# Shaping a minibinder for a bacterial DUF427 protein

The target is a bacterial protein containing a DUF427 domain. The site of interest is a short strand, the loop that follows it and the surface nearby.

Target sequence: MIRAVWNGTVVAETPRTVRVEGNHYFPPDSVRRDFFLDSATKSVCPWKGLAHYYTLTVNGDVNPDAAWDYPKPSPLARRIKNHVAFWNGVEIQGEPEGPRRGLADRLPAWLGGRQ

Starting minibinder, 71 residues: QKYEEMERMFRMFERFLKQMDPEDLDEILEAFENARRNGGKGRFYFYPPGASPEMQEMFESIIEYYRRKRR

The two are predicted to dock like this:
Amino acid sequence: MIRAVWNGTVVAETPRTVRVEGNHYFPPDSVRRDFFLDSATKSVCPWKGLAHYYTLTVNGDVNPDAAWDYPKPSPLARRIKNHVAFWNGVEIQGEPEGPRRGLADRLPAWLGGRQ
Amino acid sequence: QKYEEMERMFRMFERFLKQMDPEDLDEILEAFENARRNGGKGRFYFYPPGASPEMQEMFESIIEYYRRKRR
Repeated sequence: MIRAVWNGTVVAETPRTVRVEGNHYFPPDSVRRDFFLDSATKSVCPWKGLAHYYTLTVNGDVNPDAAWDYPKPSPLARRIKNHVAFWNGVEIQGEPEGPRRGLADRLPAWLGGRQ
Repeated sequence: QKYEEMERMFRMFERFLKQMDPEDLDEILEAFENARRNGGKGRFYFYPPGASPEMQEMFESIIEYYRRKRR
């Protein structure tokens, strides 16, 4: 299992993420939405589109703009539609599942400075 | 040589904005305006990987130009 962990709490967990530009993109149904608040923060990537940001709140602690997704990605990024990526102190822990199959699906590409 | 790469990114971003549907462009412009207000709510980032602070300022100027043109 691959987990996103903030402040000692698992905020997302999945057997598989999509790796793009060194980030883990978690499927939309693998994210614990009760830890998320909407943010007015946005970013624009010419090939991925407009990113929406979310603030994590865990046990009264707040991590502003710690997650983002692409609700309407460009066609080149449709694989990550509504997938959630994390930064700003959110740790990615664990290993992908599938040692019997798909070991290559979990190759660590673009492991540059995540923090 | 870095300025040549910056110019290519500038033109790519300009084409991206010009081809954008009006509703999506309005959303970007509103997000940019909200990010510049005092109070620290929300931010607006320019995201092709590797954009420097100087590139961020340049792209912000392009967005501001389009915001003014739509009035």

The target's strand runs through K42, S43 and V44, continues into a loop carrying P46 and W47, and leads on to L50 and H52. Another loop contributes K72, S74 and P75.

All structures and binding effects here come from computation, and only experiments could confirm them. A script picks the mutations and applies them to the incumbent, the best design so far. The first incumbent is the starting design, which cannot be placed on the target with confidence.

## F to M at position 16, G to A at 42, Y to K at 45

This mutant ranks higher and becomes the incumbent. With the binder now placed, M16 in its first helix nestles against the target's P46, W47, G49 and S74. Binder K45 rests on target S43 and forms a backbone hydrogen bond with V44, while binder A42 only grazes target K42.

Flexible methionine may follow this uneven surface better than a rigid phenylalanine ring, but the three mutations arrive together and share the credit.

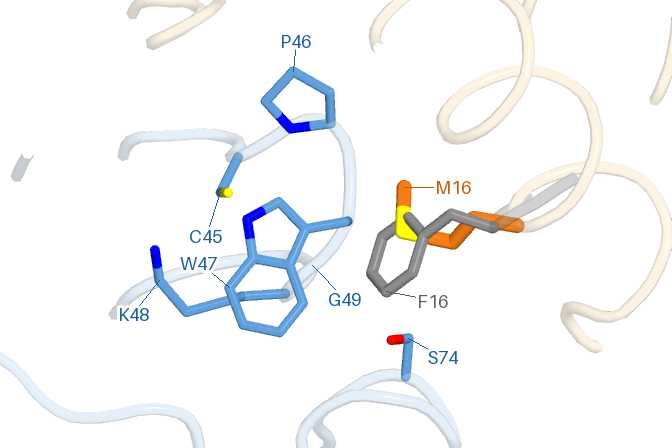
F to M at position 16, with the old side chain gray, the new one orange and target residues, including P46, W47 and S74, blue. Each close-up shows one of several predicted models, with close polar atoms joined by dashes; the text counts only contacts that most of the models share.

## F to Y at position 13, A to Y at 42, K to G at 45

The result ranks lower, and its placement is uncertain. In the incumbent, F13 lies against target P46 and K45 pairs its backbone with target V44. Glycine might loosen that pairing, and either tyrosine could be awkward to accommodate. None of the three is kept.

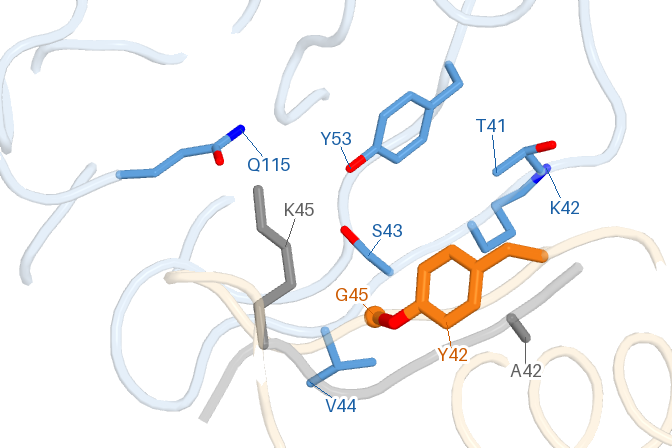
K to G at position 45 and A to Y at 42, beside target K42, S43 and V44.

## M to L at position 16, F to L at 44

The two leucines are predicted to destabilize the complex, so the incumbent stays. Its M16 fits against the target loop around P46, and its F44 covers target V44. The mutant has no reliable binding mode. Both positions remain hydrophobic, which suggests that shape matters too: leucine is branched where methionine is slender, and smaller than phenylalanine.

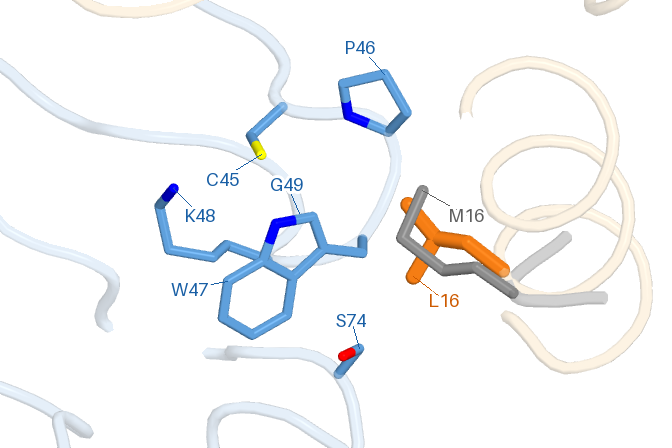
M to L at position 16, near target P46, W47, G49 and S74.

## E to W at position 5, D to E at 24, A to Q at 42

This combination is far inferior by the score and is dropped. Of the binder residues replaced, E5 has no consistent partner, A42 hardly reaches the target, and D24 forms a salt bridge with target K72. Glutamate keeps the charge, so these contacts do not readily explain why the mutant fails to dock convincingly.

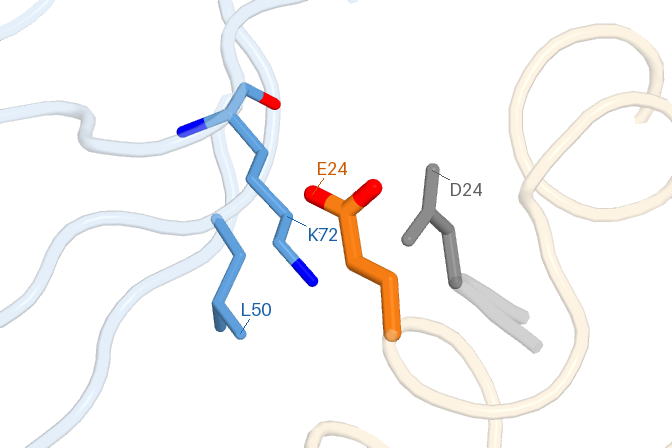
D to E at position 24, with target L50 and K72.

## R to K at position 43, K to N at 45

This mutant ranks far higher, and both mutations are carried forward. Like the arginine before it, binder K43 makes backbone hydrogen bonds with target K42 and V44, and it now leans on S43 as well. Binder N45 keeps the backbone bond to target V44 and hydrogen-bonds to S43, where lysine only made contact.

A short amide suits a small polar neighbor such as serine, and plausibly reinforces the strand pairing, although neither mutation is tested alone. The gain comes despite a lost salt bridge between binder E27 and target K72.

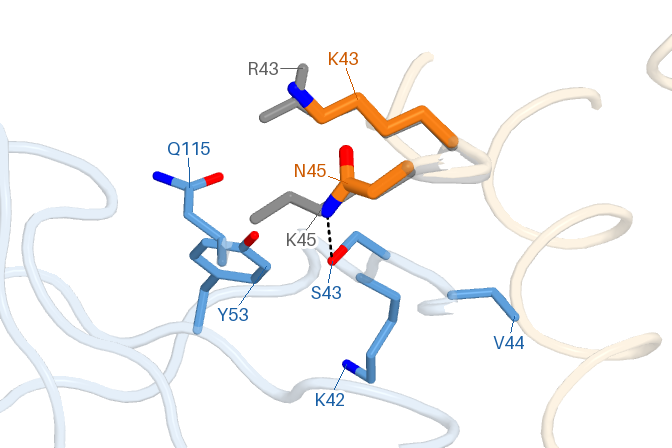
R to K at position 43 and K to N at 45, along target K42, S43 and V44.

## M to W at position 9, F to M at 13, D to Y at 24

A large destabilization is predicted against the new incumbent, and no dependable arrangement emerges. Before the change, binder M9 and F13 both touch target P46, and binder D24 pairs with target K72. Tryptophan may crowd the proline, methionine gives up an aromatic face, and tyrosine lacks the charge for a salt bridge.

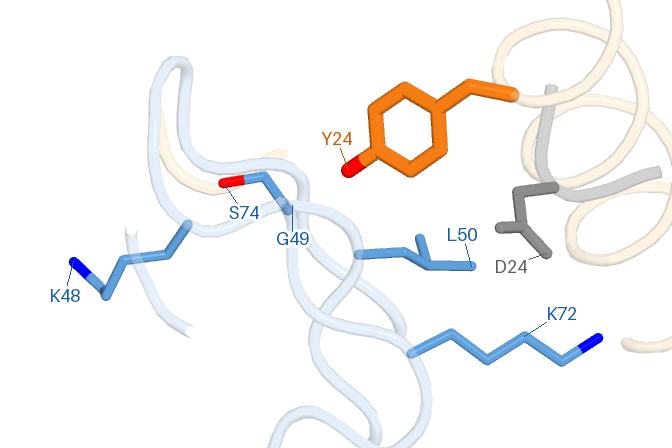
D to Y at position 24, near target L50, K72 and S74.

## M to I at position 12, N to K at 45

The pair ranks far lower, with no trustworthy placement. The incumbent's M12 lies on target W47, which the shorter, branched isoleucine may struggle to reach. Restoring lysine at binder position 45 also removes the asparagine that hydrogen-bonds to target S43. Either change could be responsible.

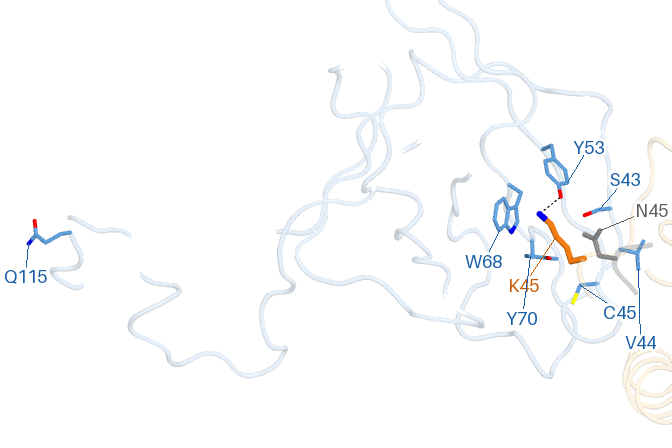
N to K at position 45, with target S43, V44, C45 and Y53.

## K to F at position 41, K to G at 43, Y to E at 47

By the score, this mutant is far inferior, and its position on the target is unresolved. The incumbent's K41 and K43 hydrogen-bond to the target strand through their backbones, while its Y47 has no regular contact. Backbone bonds still depend on side chains that support an extended shape, so glycine may let the binder's strand fray.

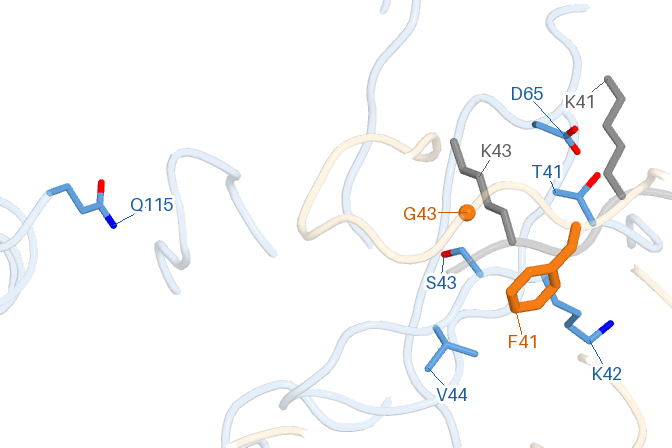
K to F at position 41 and K to G at 43, opposite target T41 through V44.

## E to D at position 27, P to K at 49

These mutations rank lower and are set aside. Binder E27 lies against target L50 and hydrogen-bonds to H52, whereas the shorter D27 forms a salt bridge with target K72 instead. Binder position 49 has no lasting contact either way, and binder Q19 picks up target L76.

The new salt bridge may be a poor trade for glutamate's contacts, though losing proline could also loosen the binder's loop.

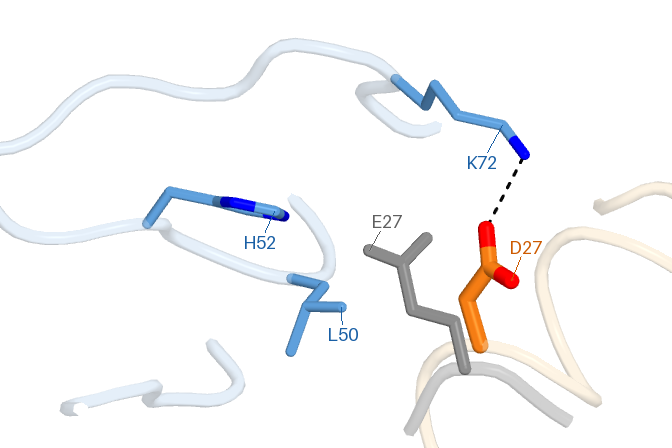
E to D at position 27, among target L50, H52 and K72.

## E to N at position 27, K to Q at 43, F to A at 46

This set is predicted to destabilize the complex greatly, leaving no clear binding mode. The incumbent's F46 spans target V44, C45 and P46, more surface than alanine is likely to cover. Binder E27 (against target L50 and H52) and binder K43 (along the target strand) change too, so the loss cannot be assigned to the missing ring alone.

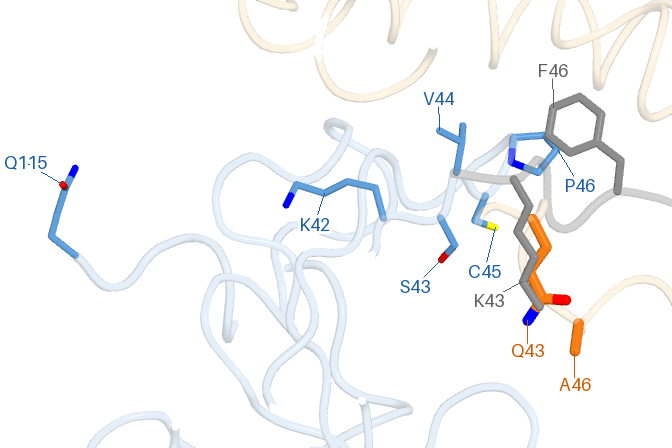
K to Q at position 43 and F to A at 46, beside target K42 through P46.

## N to K at position 45, P to K at 49

The double lysine mutant ranks far lower. The binder shifts: K45 makes backbone bonds with target K42 and V44 and touches S43 without asparagine's hydrogen bond, while binder K49 just brushes target W87.

Binder F13 gains contact with target V44, and binder Y47 with target V44 and C45. Meanwhile, binder Q19, F32 and K41 stop resting on target P75, V44 and T41, respectively. The new contacts apparently do not make up for the old.

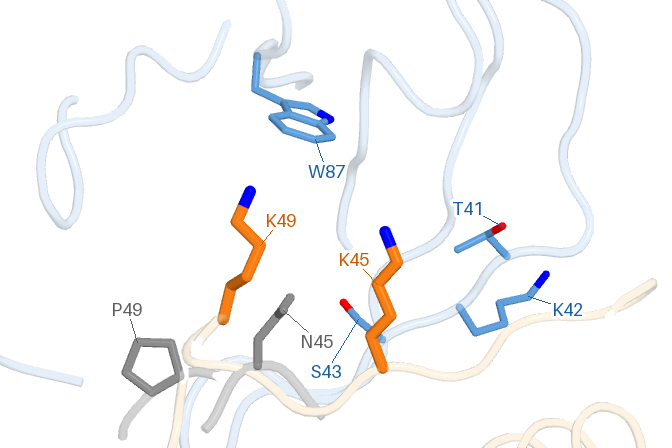
N to K at position 45 and P to K at 49, with target K42, S43 and W87.

## M to F at position 12, Q to E at 19, F to L at 44

This trio ranks far lower, and its placement is unreliable. The incumbent's M12, Q19 and F44 rest on target W47, P75 and V44, respectively. A rigid ring, a new charge and a smaller side chain could each disturb those fits.

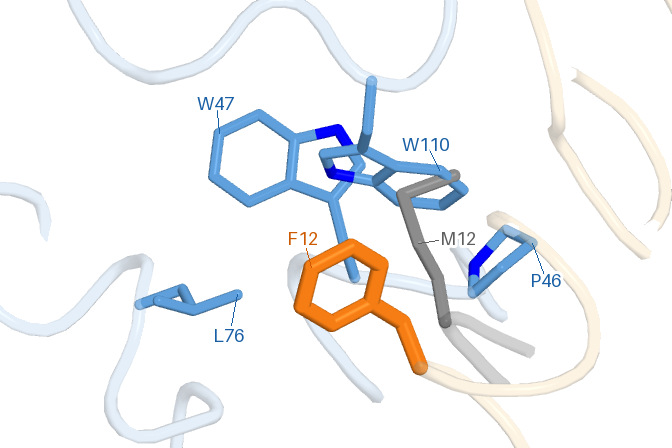
M to F at position 12, near target P46, W47, L76 and W110.

## E to D at position 27, N to K at 45

This pairing is far inferior by the score. Binder D27 again trades target L50 and H52 for K72. Binder K45 holds the backbone bond to target V44 but loses the hydrogen bond to S43. The earlier D27 mutant, which kept N45, suffered less, pointing to position 45 as the added cost.

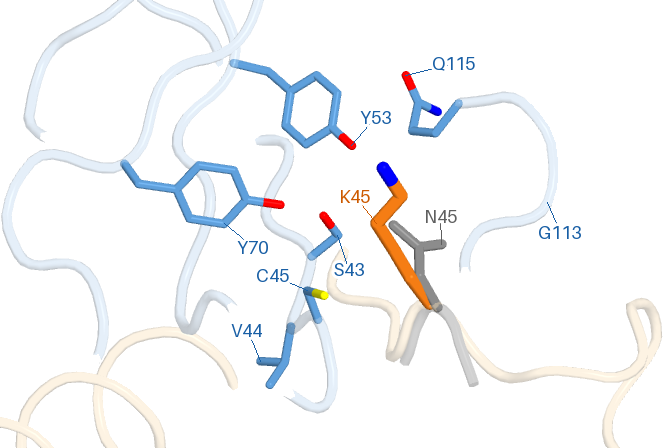
N to K at position 45, near target S43, V44 and Y53.

## N to K at position 45, R to Q at 71

The prediction is a strongly destabilized complex of uncertain geometry. R71, the binder's last residue, has no persistent contact with the target. That leaves the loss of binder N45, with its hydrogen bond to target S43, as the likelier cause.

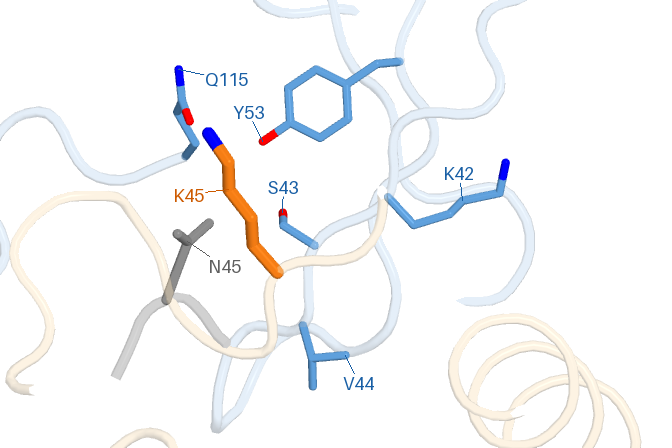
N to K at position 45, alongside target K42, S43 and V44.

## N to D at position 34, K to G at 41, N to K at 45

This mutant ranks far below the incumbent and cannot be docked reliably. Binder N34 has no steady partner, but binder K41 touches target T41 and pairs with the backbone of K42. Changing it together with binder N45 may weaken both ends of the paired segment at once.

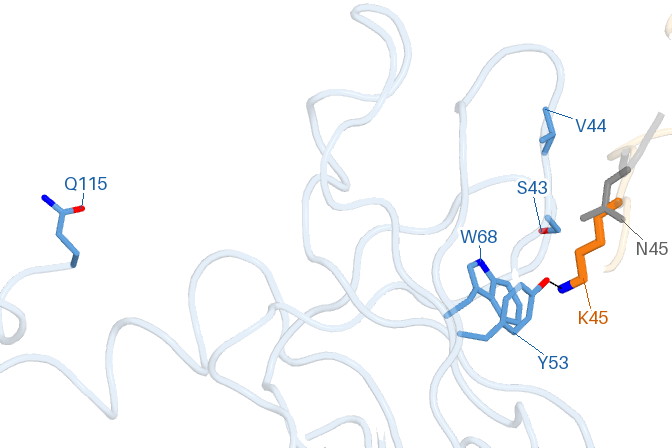
N to K at position 45, alongside target S43, V44, Y53 and W68.

## M to R at position 16, D to N at 24, Y to F at 47

The outcome is far inferior by the score, with no convincing placement. Arginine brings a charge to where binder M16 meets the largely nonpolar target P46 and W47, and asparagine removes the charge that pairs binder D24 with target K72. Both are plausible costs. Binder Y47 has no regular contact to lose.

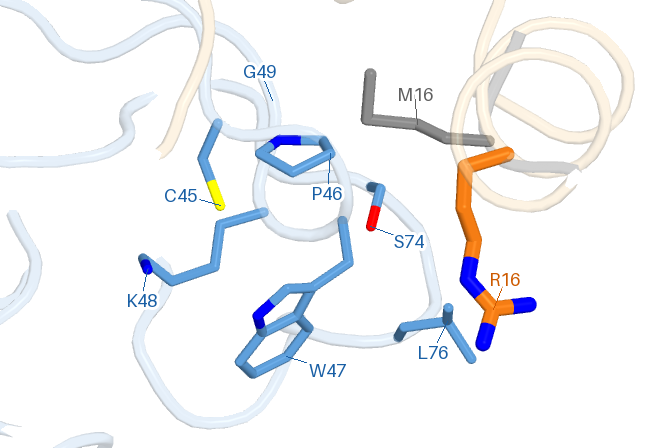
M to R at position 16, facing target P46, W47, G49 and S74.

## D to G at position 24, A to G at 31, K to R at 41

These changes are predicted to destabilize the complex sharply, and its arrangement becomes unclear. In the incumbent, D24, A31 and K41 meet target K72, K42 and T41, respectively. Lysine to arginine is chemically mild, but the glycines remove contacting side chains and may unsettle the binder's second helix.

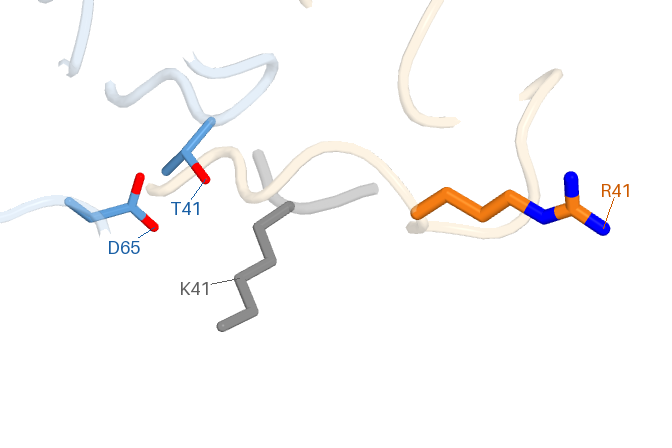
K to R at position 41, near target T41 and D65.

## R to Q at position 8, M to S at 9, F to Y at 46

This mutant ranks far lower and finds no well-defined position. Binder R8 has no consistent contact, whereas binder M9 and F46 both press against target P46. Serine offers little nonpolar surface, and tyrosine may push a hydroxyl into a hydrophobic patch. Their effects cannot be separated here.

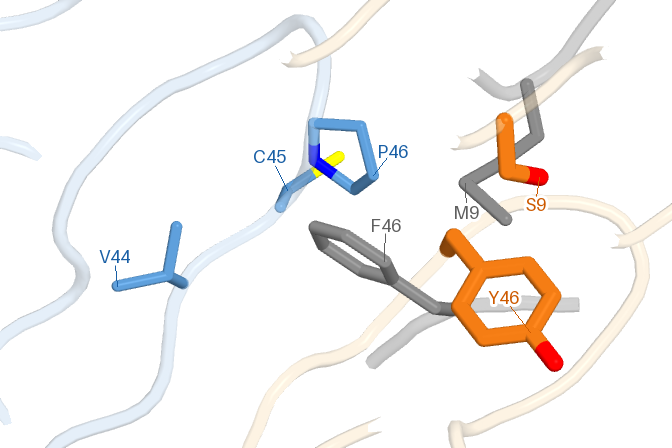
F to Y at position 46 and M to S at 9, around target V44, C45 and P46.

## The resulting design

The best design is the incumbent established by the fifth mutant. It ranks far higher than the start and has a confidently predicted interface. Its net mutations are F to M at position 16, G to A at 42, R to K at 43 and Y to N at 45.

Final sequence: QKYEEMERMFRMFERMLKQMDPEDLDEILEAFENARRNGGKAKFNFYPPGASPEMQEMFESIIEYYRRKRR

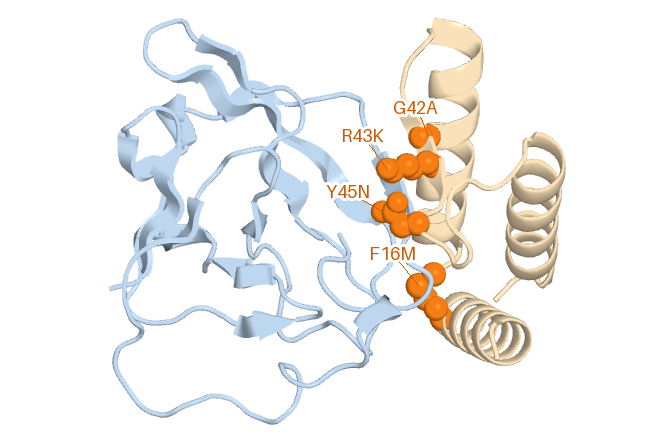
The whole final complex, with the target pale blue, the binder pale orange and side chains that differ from the start as orange spheres.

## What this target wants from a binder

The predictions favor an extended segment that pairs its backbone with target K42 and V44, with lysines at binder positions 41 and 43 and asparagine at 45. The short amide beside target S43 has the strongest support: every mutant that returns it to lysine ranks far lower, although each carries another change.

They also favor hydrophobic cover around target V44, P46 and W47, supplied by binder methionines at 9, 12 and 16, phenylalanines at 13, 32, 44 and 46, and isoleucine at 28. On the second helix, binder D24 offers a negative charge to target K72, and binder E27 has the length to reach target L50 and H52. These preferences rest on modelled contacts and combined mutations, so they are less certain individually.

The changes to avoid, by these predictions, are glycine substitutions in the paired segment or second helix, charged or polar groups in the hydrophobic patch, and reshaping of the side chains that fit there.